# Design review: a minibinder for a Haloprofundus universal stress protein

The target is a universal stress protein from Haloprofundus.

Target sequence: MKRVIMPVDAEPERLDGQLATLDRLFDRADVEVTVLYVYEEIDSPADEAGKTVIESINENIESLRDAPDTVERAGTRLADDGVEASVLTTVGEPKQAIQDVAEEIDADVILIGNSRRTPVGKAVFGSVTQGIILEGDRPVLVAN

Starting binder sequence: NDDDDDDDDEEWVIFMFSGKEPVEELLKYFKLDDDVELYEEEDEIQKIYRELGIYPIVFRFKKR

Predicted complex (target, then binder):
């Protein structure tokens, strides 16, 4: 049984690639997927009044905002396919949150979605993805 | 670049960065259909990875 952590954001095209990867590269009976959504914190302004409001928003962000439709779609598609899966949400900085959860569950693989290319067709990875590739020890799959 | 746009839209391309795991052991993990292409490093990623000596394994297959 391989433990896959699958960070999901609001972009449906990135999730499409992640699901295709699970479908075509893995044996469904031998994979266990953690769907991870990270609520990004809102930056605090410098003044005291604005800072207090933003801190309250960040402390309650999960109750104030719904996760994107892609999170529900991921859970539903994996369940329909008979894949062992769970959904985890957390609050924080995306790169650090992904690395922390991967360490905590002892993930075998991090599966990231990507949809950007350079004008010459080369894949372009965002700073979160690039950091996970360069800073981590565990295997990373990037679906592009 | 401009002569390959249609092919890019028709295929998924998966990059595997092995980390500390031996590539051969990682490859035993996957269950690949006959139509999945697998090859070592192609010039499909940004130059920074090649400059660091990082060459991913690539899986490629058609979208359905």
């Amino acid at each position: 049984m391989k433990r896959v952590i699958m960070p999901v954001d609001a972009e449906p095209e990135r999730l499409d690639g992640q699901l295709a990867t699970l479908d075509r590269l893995f044996d469904r009976a031998d994979v266990e997927v953690t769907v991870l959504y990270v609520y990004e914190e809102i930056d605090s302004p410098a003044d005291e009044a604005g800072k207090t409001v933003i801190e309250s928003i960040n402390e309650n962000i999960e109750s104030l905002r719904d996760a994107p439709d892609t999170v529900e779609r991921a859970g539903t598609r994996l369940a329909d396919d008979g894949v062992e899966a769970s959904v985890l949400t957390t609050v924080g900085e995306p790169k650090q949150a992904i690395q922390d959860v991967a360490e905590e569950i002892d993930a075998d693989v991090i599966l990231i979605g990507n949809s950007r290319r350079t004008p010459v067709g080369k894949a372009v990875f965002g700073s979160v993805t690039q950091g996970i590739i360069l800073e981590g020890d565990r295997p990373v799959l990037v679906a592009n | 670049n401009d002569d390959d746009d249609d092919d890019d839209d028709e295929e998924w391309v998966i990059f595997m960065f092995s980390g500390k795991e031996p590539v051969e052991e990682l490859l035993k993990y996957f269950k690949l259909d006959d139509d999945v292409e697998l090859y070592e490093e192609e010039d499909e990623i940004q130059k920074i990875y090649r400059e660091l000596g990082i060459y991913p394994i690539v899986f490629r297959f058609k979208k359905r």

Nothing here is measured: all structures and effects on binding are computed predictions.

## Asp9 to Asn and Glu11 to Leu

After the binder substitutions Asp9 to Asn and Glu11 to Leu, predicted binding is sharply reduced. Loop position 9 has no stable contact either way. On the first strand, Glu11 only grazes target Asn144, whereas Leu11 rests against target Gly17. The binder shifts, and its Trp12 leaves target Asp16, Gly17 and Ala20, which may explain the loss. The starting design remains the baseline, the best design so far, on which each mutant is built.

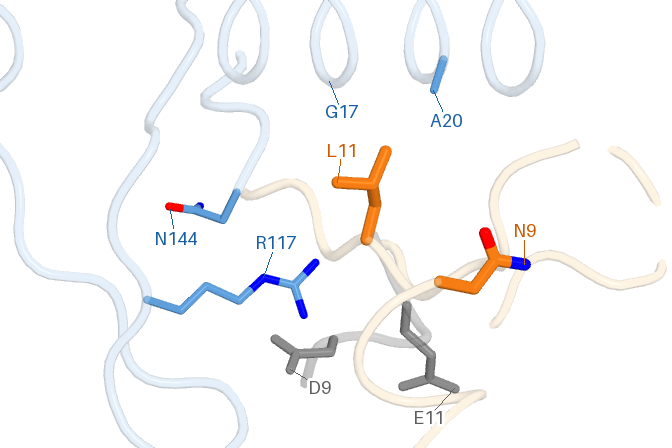
Glu11 to Leu and Asp9 to Asn, with old side chains gray, new ones orange, and target Gly17, Ala20, Arg117 and Asn144 blue. Throughout, dashed lines are the polar contacts of just the one model drawn; the discussion ignores those that don't recur across predictions.

## Asp33 to Ala and Asp43 to Ser

Introducing Asp33 to Ala and Asp43 to Ser increases the binder's predicted affinity. Loop position 33 trades a salt bridge with target Arg24 for packing and a backbone hydrogen bond with that residue. In the binder's loop at position 43, Asp barely reaches target Lys122, while Ser lies against target Gly121. Small, neutral side chains may allow a closer approach, though neither substitution is tested alone. Both enter the baseline.

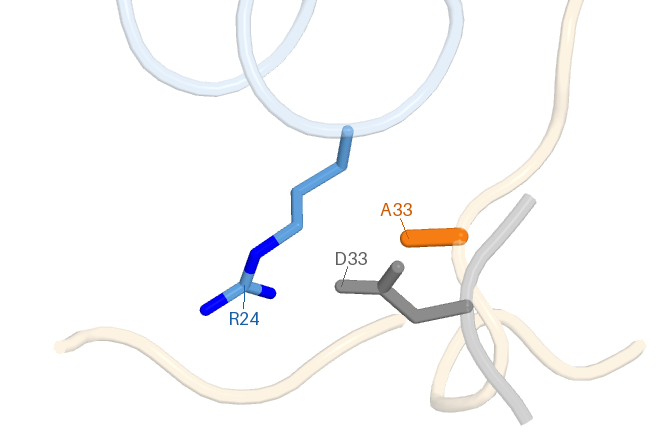
Asp33 to Ala beside target Arg24.

## Phe15 to Ile and Tyr49 to Thr

With Phe15 to Ile and Tyr49 to Thr, modelled affinity falls far below the baseline. Ile15 keeps the strand's backbone hydrogen bond to target Val142 but loses the ring's packing against target Val120 and Phe125. On the second helix, Thr49 loses target Phe125 and Ile133. The shorter, branched side chains probably cannot cover this hydrophobic patch.

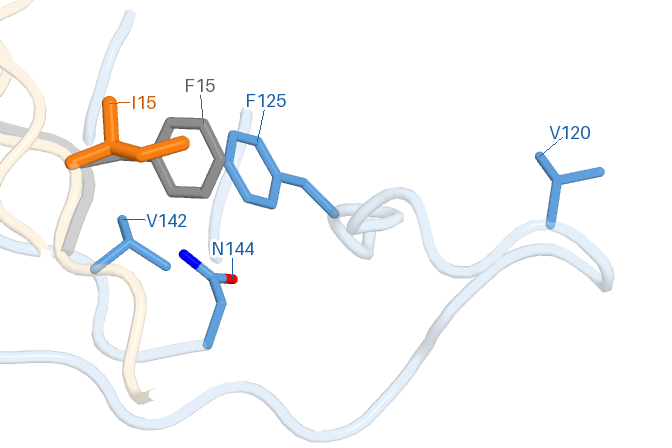
Phe15 to Ile with target Val120, Phe125, Val142 and Asn144.

## Gly19 to Ala and Tyr29 to Ser

Binding after Gly19 to Ala and Tyr29 to Ser is predicted to weaken. Ala19 loses glycine's faint contacts with a target loop. On the first helix, Tyr29 lies against target Lys2, Val109 and Pro139, whereas Ser29 offers only a hydrogen bond to Lys2. That bond may be poor compensation for the lost packing.

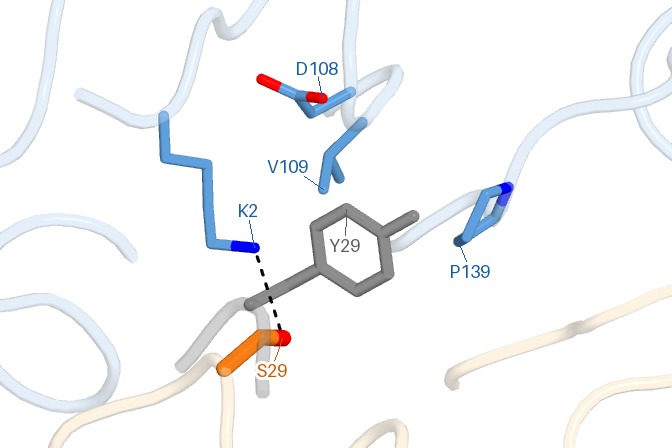
Tyr29 to Ser with target Lys2, Asp108, Val109 and Pro139.

## Val13 to Ser and Asp35 to Glu

Introducing Val13 to Ser and Asp35 to Glu leaves predicted affinity about the same. Ser13 preserves both the contact with target Val120 and the backbone hydrogen bond to target Asn144, which needs no side-chain atoms. Glu35 retains the loop's negative charge and its salt bridge with target Arg24. Neither substitution is carried forward.

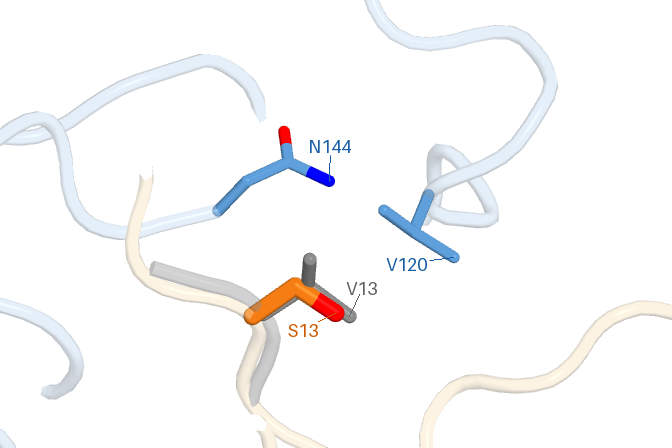
Val13 to Ser beside target Val120 and Asn144.

## Glu21 to Asp and Phe61 to Leu

The mutant with Glu21 to Asp and Phe61 to Leu has much lower computed affinity than the baseline. The shorter Asp21 no longer reaches target Pro139. On the second strand, Leu61 keeps target Ala20 and Arg24 but loses Leu25. The binder also shifts, taking its Trp12 away from target Asp16 and Gly17, so the cost may extend beyond the substituted sites.

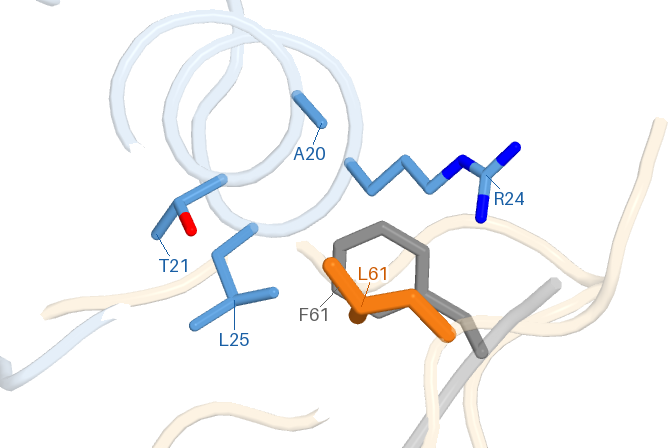
Phe61 to Leu with target Ala20, Thr21, Arg24 and Leu25.

## Phe15 to Leu and Leu26 to Val

Predicted binding after Phe15 to Leu and Leu26 to Val is reduced. In a shifted pose, Leu15 touches target Leu141 instead of Val120 and Phe125, and its backbone bond to target Val142 is gone. Val26, on the first helix, loses target Pro139. Both replacements are hydrophobic, which suggests that shape and reach matter too.

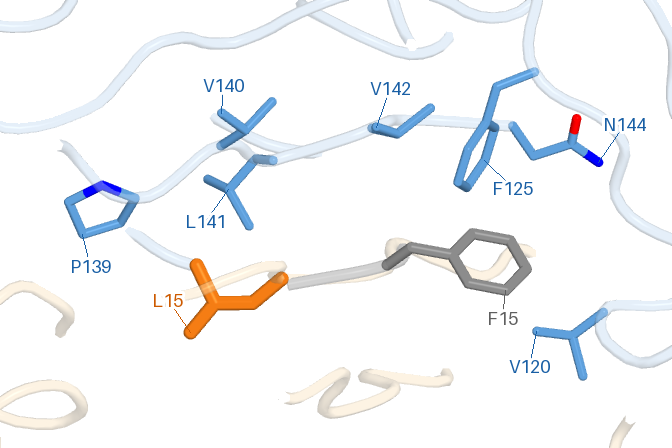
Phe15 to Leu with target residues including Val120, Phe125, Leu141 and Val142.

## Phe17 to Ile and Phe30 to Trp

Introducing Phe17 to Ile and Phe30 to Trp greatly decreases predicted affinity. Ile17 holds target Ile133 and the strand's backbone bond to target Val140, but loses target Phe125. In the loop, Trp30 keeps target Leu25 and Leu141 while losing Phe26 and Val109. The larger ring thus reaches less of the patch, perhaps because it fits poorly.

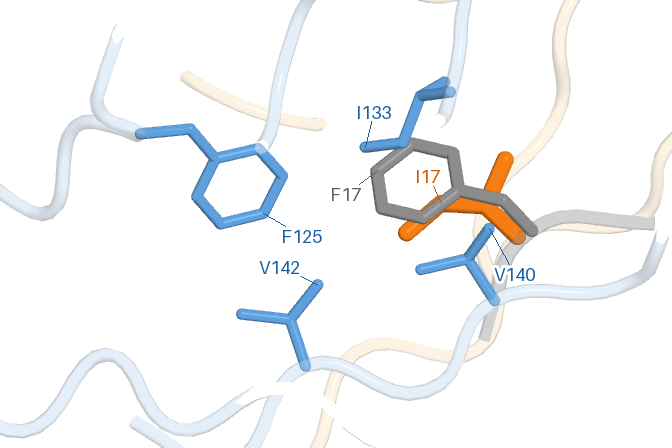
Phe17 to Ile with target Phe125, Ile133, Val140 and Val142.

## Asp8 to Asn and Ala33 to Thr

With Asp8 to Asn and Ala33 to Thr, expected affinity is far below the baseline. Position 8 has no lasting contact in either form. Thr33 loses both the packing and the backbone bond with target Arg24, and neighbouring binder Leu32 leaves target Leu25. Position 33 is therefore the likelier cause, as a branched side chain may obstruct the loop's approach.

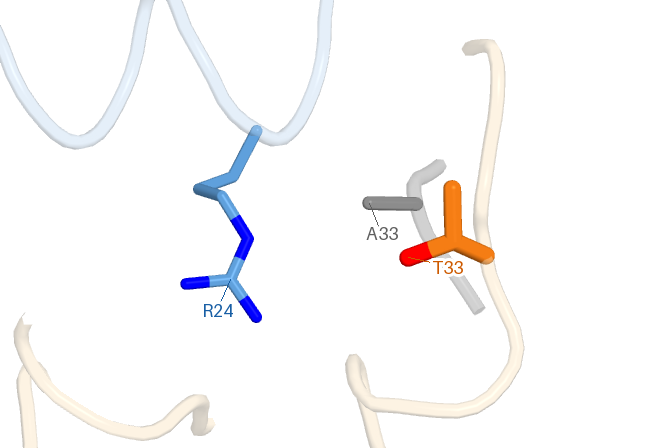
Ala33 to Thr with target Arg24.

## Gly19 to Leu and Phe61 to Leu

Binding after Gly19 to Leu and Phe61 to Leu is modelled as weaker. Leu19 gains packing against target Leu134, where glycine only brushes the nearby loop, but binder Glu21 loses target Pro139. Leu61 this time keeps target Arg24 and Leu25 and gives up Ala20. Leucine seems unable to span the stretch of helix that phenylalanine covers.

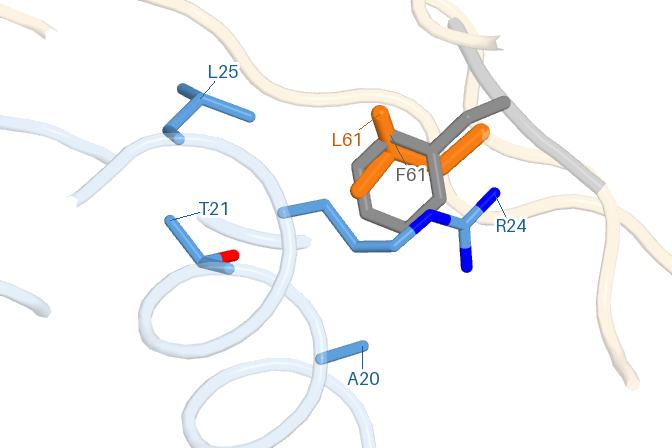
Phe61 to Leu near target Ala20, Thr21, Arg24 and Leu25.

## Asp8 to Glu and Phe61 to Val

Introducing Asp8 to Glu and Phe61 to Val sharply lowers computed affinity. Position 8 still makes no stable contact. Val61 retains only target Arg24, losing both Ala20 and Leu25, and binder Trp12 loses target Asp16 and Asn144. Together with the leucine mutants, this points to a need for a broad side chain at position 61.

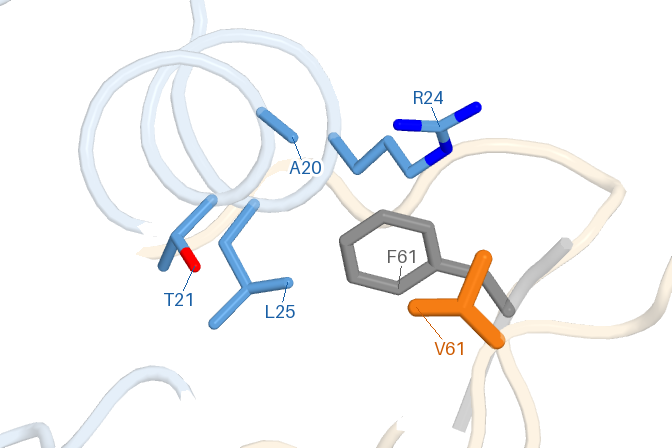
Phe61 to Val with target Ala20, Thr21, Arg24 and Leu25.

## Gly19 to Pro and Lys62 to Arg

The mutant with Gly19 to Pro and Lys62 to Arg falls below the baseline in predicted affinity. Arg62 preserves the second strand's backbone hydrogen bond to target Arg24. Pro19 adds packing against target Asp137 and Arg138, but binder Glu21 loses target Pro139. All three replacements of Gly19 accompany a decline, so the loop may depend on glycine's flexibility, although each comes with a second substitution.

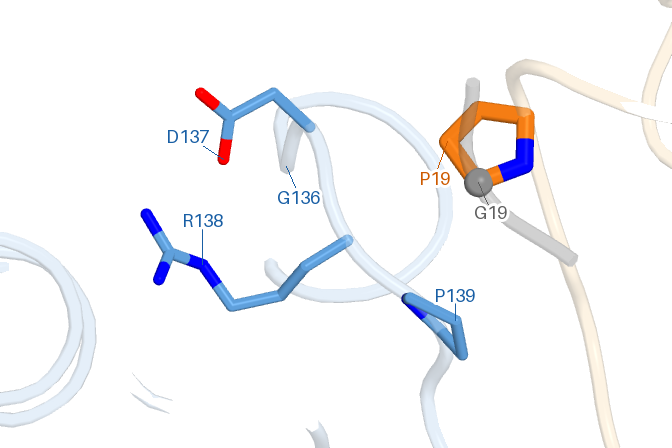
Gly19 to Pro beside target Gly136, Asp137, Arg138 and Pro139.

## Lys20 to Glu and Glu21 to Gln

Predicted binding after Lys20 to Glu and Glu21 to Gln is greatly reduced. Both loop positions disengage, 20 from target Asp137 and 21 from target Pro139. Reversing the charge of Lys20 next to an aspartate plausibly repels the loop, though the part played by Gln21 cannot be separated out.

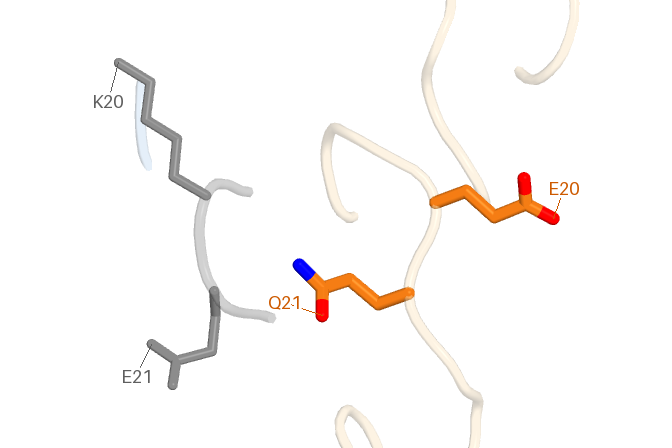
Lys20 to Glu and Glu21 to Gln, with the old binder overlaid on the new pose and no target residue near enough to draw.

## Ile14 to Thr and Tyr49 to Leu

Introducing Ile14 to Thr and Tyr49 to Leu causes a large drop in modelled affinity. Ile14 sits among target Thr21, Leu25, Leu141 and Ala143, whereas the more polar Thr14 contacts target Val120 and hydrogen bonds to target Asn144. The pose shifts and binder Phe15 takes over much of the vacated site, suggesting that the strand has slipped out of register. Leu49 loses target Phe125 and only skims Ile133 and Leu134.

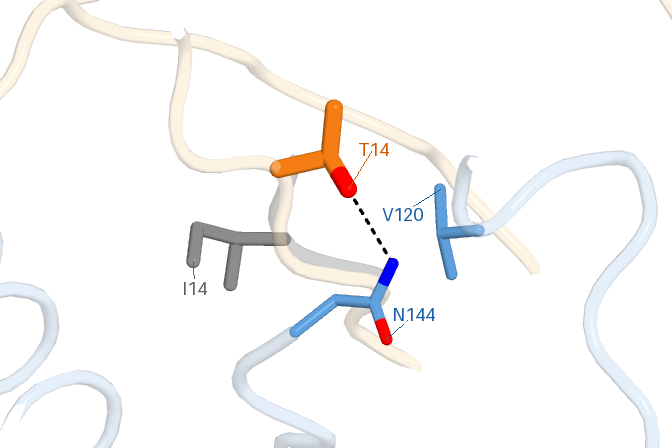
Ile14 to Thr near target Val120 and Asn144, with the old binder overlaid on the new pose.

## Met16 to Leu and Tyr29 to Leu

With Met16 to Leu and Tyr29 to Leu, predicted affinity improves over the baseline. On the first strand, Leu16 rests against target Leu141 as methionine does. Leu29 keeps target Lys2 and Pro139 and exchanges Val109 for Asp108, preserving packing that serine lacks. Binder Ile14 loses target Leu25 and Leu141, so the contacts do not readily explain the gain. This mutant becomes the baseline.

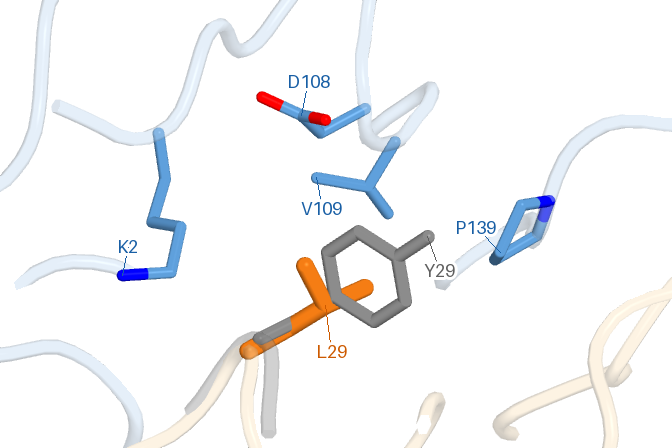
Tyr29 to Leu with target Lys2, Asp108, Val109 and Pro139.

## Trp12 to Phe and Ala33 to Asp

Binding after Trp12 to Phe and Ala33 to Asp is predicted to be much weaker. Trp12 spans target Asp16, Gly17, Ala20, Arg116 and Asn144, while the smaller Phe12 reaches only Ala20. Asp33 restores the salt bridge with target Arg24 at the expense of packing and the backbone bond. Either loss could account for the result.

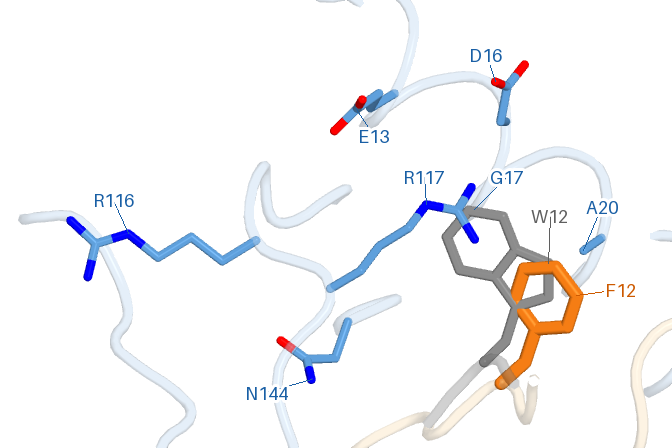
Trp12 to Phe with target residues including Asp16, Gly17, Ala20, Arg116 and Asn144.

## Phe30 to Leu and Tyr49 to Leu

Introducing Phe30 to Leu and Tyr49 to Leu strongly decreases expected affinity. Leu30 keeps target Leu25 and Phe26 but loses Leu141. In this baseline, Tyr49 lies against target Phe125, Ile133 and Leu134 and hydrogen bonds to target Gln130. Leu49 maintains none of this, probably because it lacks both the ring's reach and the hydroxyl group.

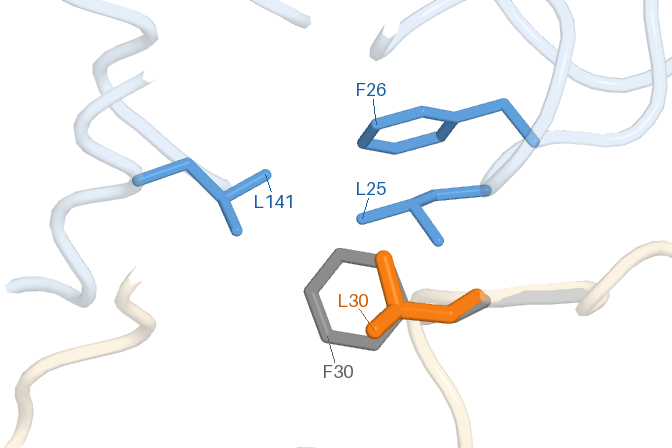
Phe30 to Leu with target Leu25, Phe26 and Leu141.

## Phe15 to Leu and Lys28 to Ser

The mutant with Phe15 to Leu and Lys28 to Ser has far lower predicted affinity than the baseline. Position 28, on the first helix, only grazes target Lys2 either way. Leu15 loses target Val120 and Phe125 as well as the backbone bond to target Val142. This repeats the earlier Leu15 pattern and makes the missing ring the likelier cause.

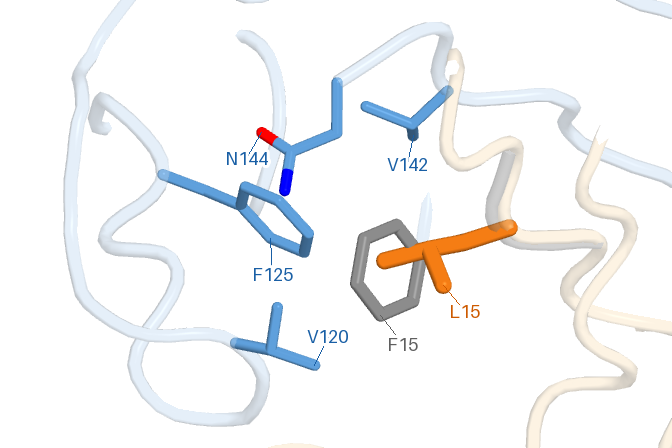
Phe15 to Leu with target Val120, Phe125, Val142 and Asn144.

## Glu21 to Tyr and Tyr49 to Leu

Computed binding after Glu21 to Tyr and Tyr49 to Leu is reduced. Tyr21 preserves the loop's contact with target Pro139, while Leu49 again loses target Phe125, Gln130, Ile133 and Leu134. The contacts point to position 49, though it is never changed alone.

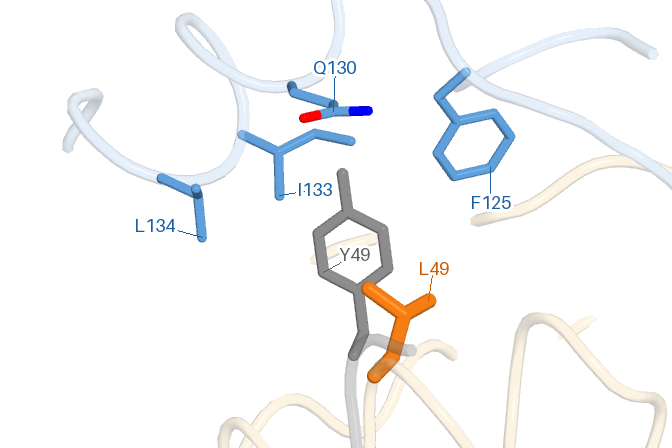
Tyr49 to Leu with target Phe125, Gln130, Ile133 and Leu134.

## The resulting design and what the target favors

The best design by prediction carries Met16 to Leu, Tyr29 to Leu, Asp33 to Ala and Asp43 to Ser. It is expected to bind better than the starting design, and its interface is modelled with confidence.

Final binder sequence: NDDDDDDDDEEWVIFLFSGKEPVEELLKLFKLADDVELYEEESEIQKIYRELGIYPIVFRFKKR

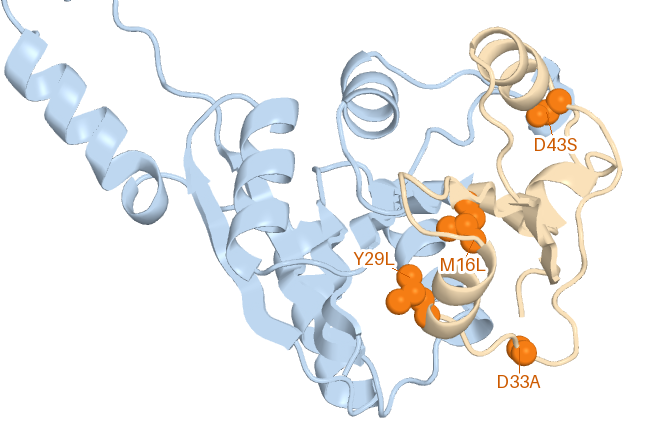
The whole final complex, with the target pale blue, the binder pale orange and side chains that differ from the start as orange spheres.

The predictions favor a binder strand whose positions 13, 15 and 17 pair through the backbone with target Asn144, Val142 and Val140, surrounded by aromatic side chains. Binder Phe15, Phe17 and Tyr49 cover the patch around target Phe125. Binder Trp12, Phe30 and Phe61 cover the target helix from Asp16 to Leu25, and a hydrophobic Ile14 appears to help hold the strand in register.

Elsewhere on the binder, the predictions favor leucine at 16 and 29, alanine at 33 and serine at 43, along with Gly19, Lys20 facing target Asp137, and a residue at 21 that reaches target Pro139. Serine at 13 and glutamate at 35 appear tolerated.

They disfavor shrinking the aromatics at binder positions 12, 15, 17, 30, 49 and 61, enlarging Phe30, placing threonine or aspartate at 33, and reversing the charge at 20. Because every mutant carries two substitutions, each preference is an inference, best supported where a pattern recurs, as at positions 15, 33, 49 and 61.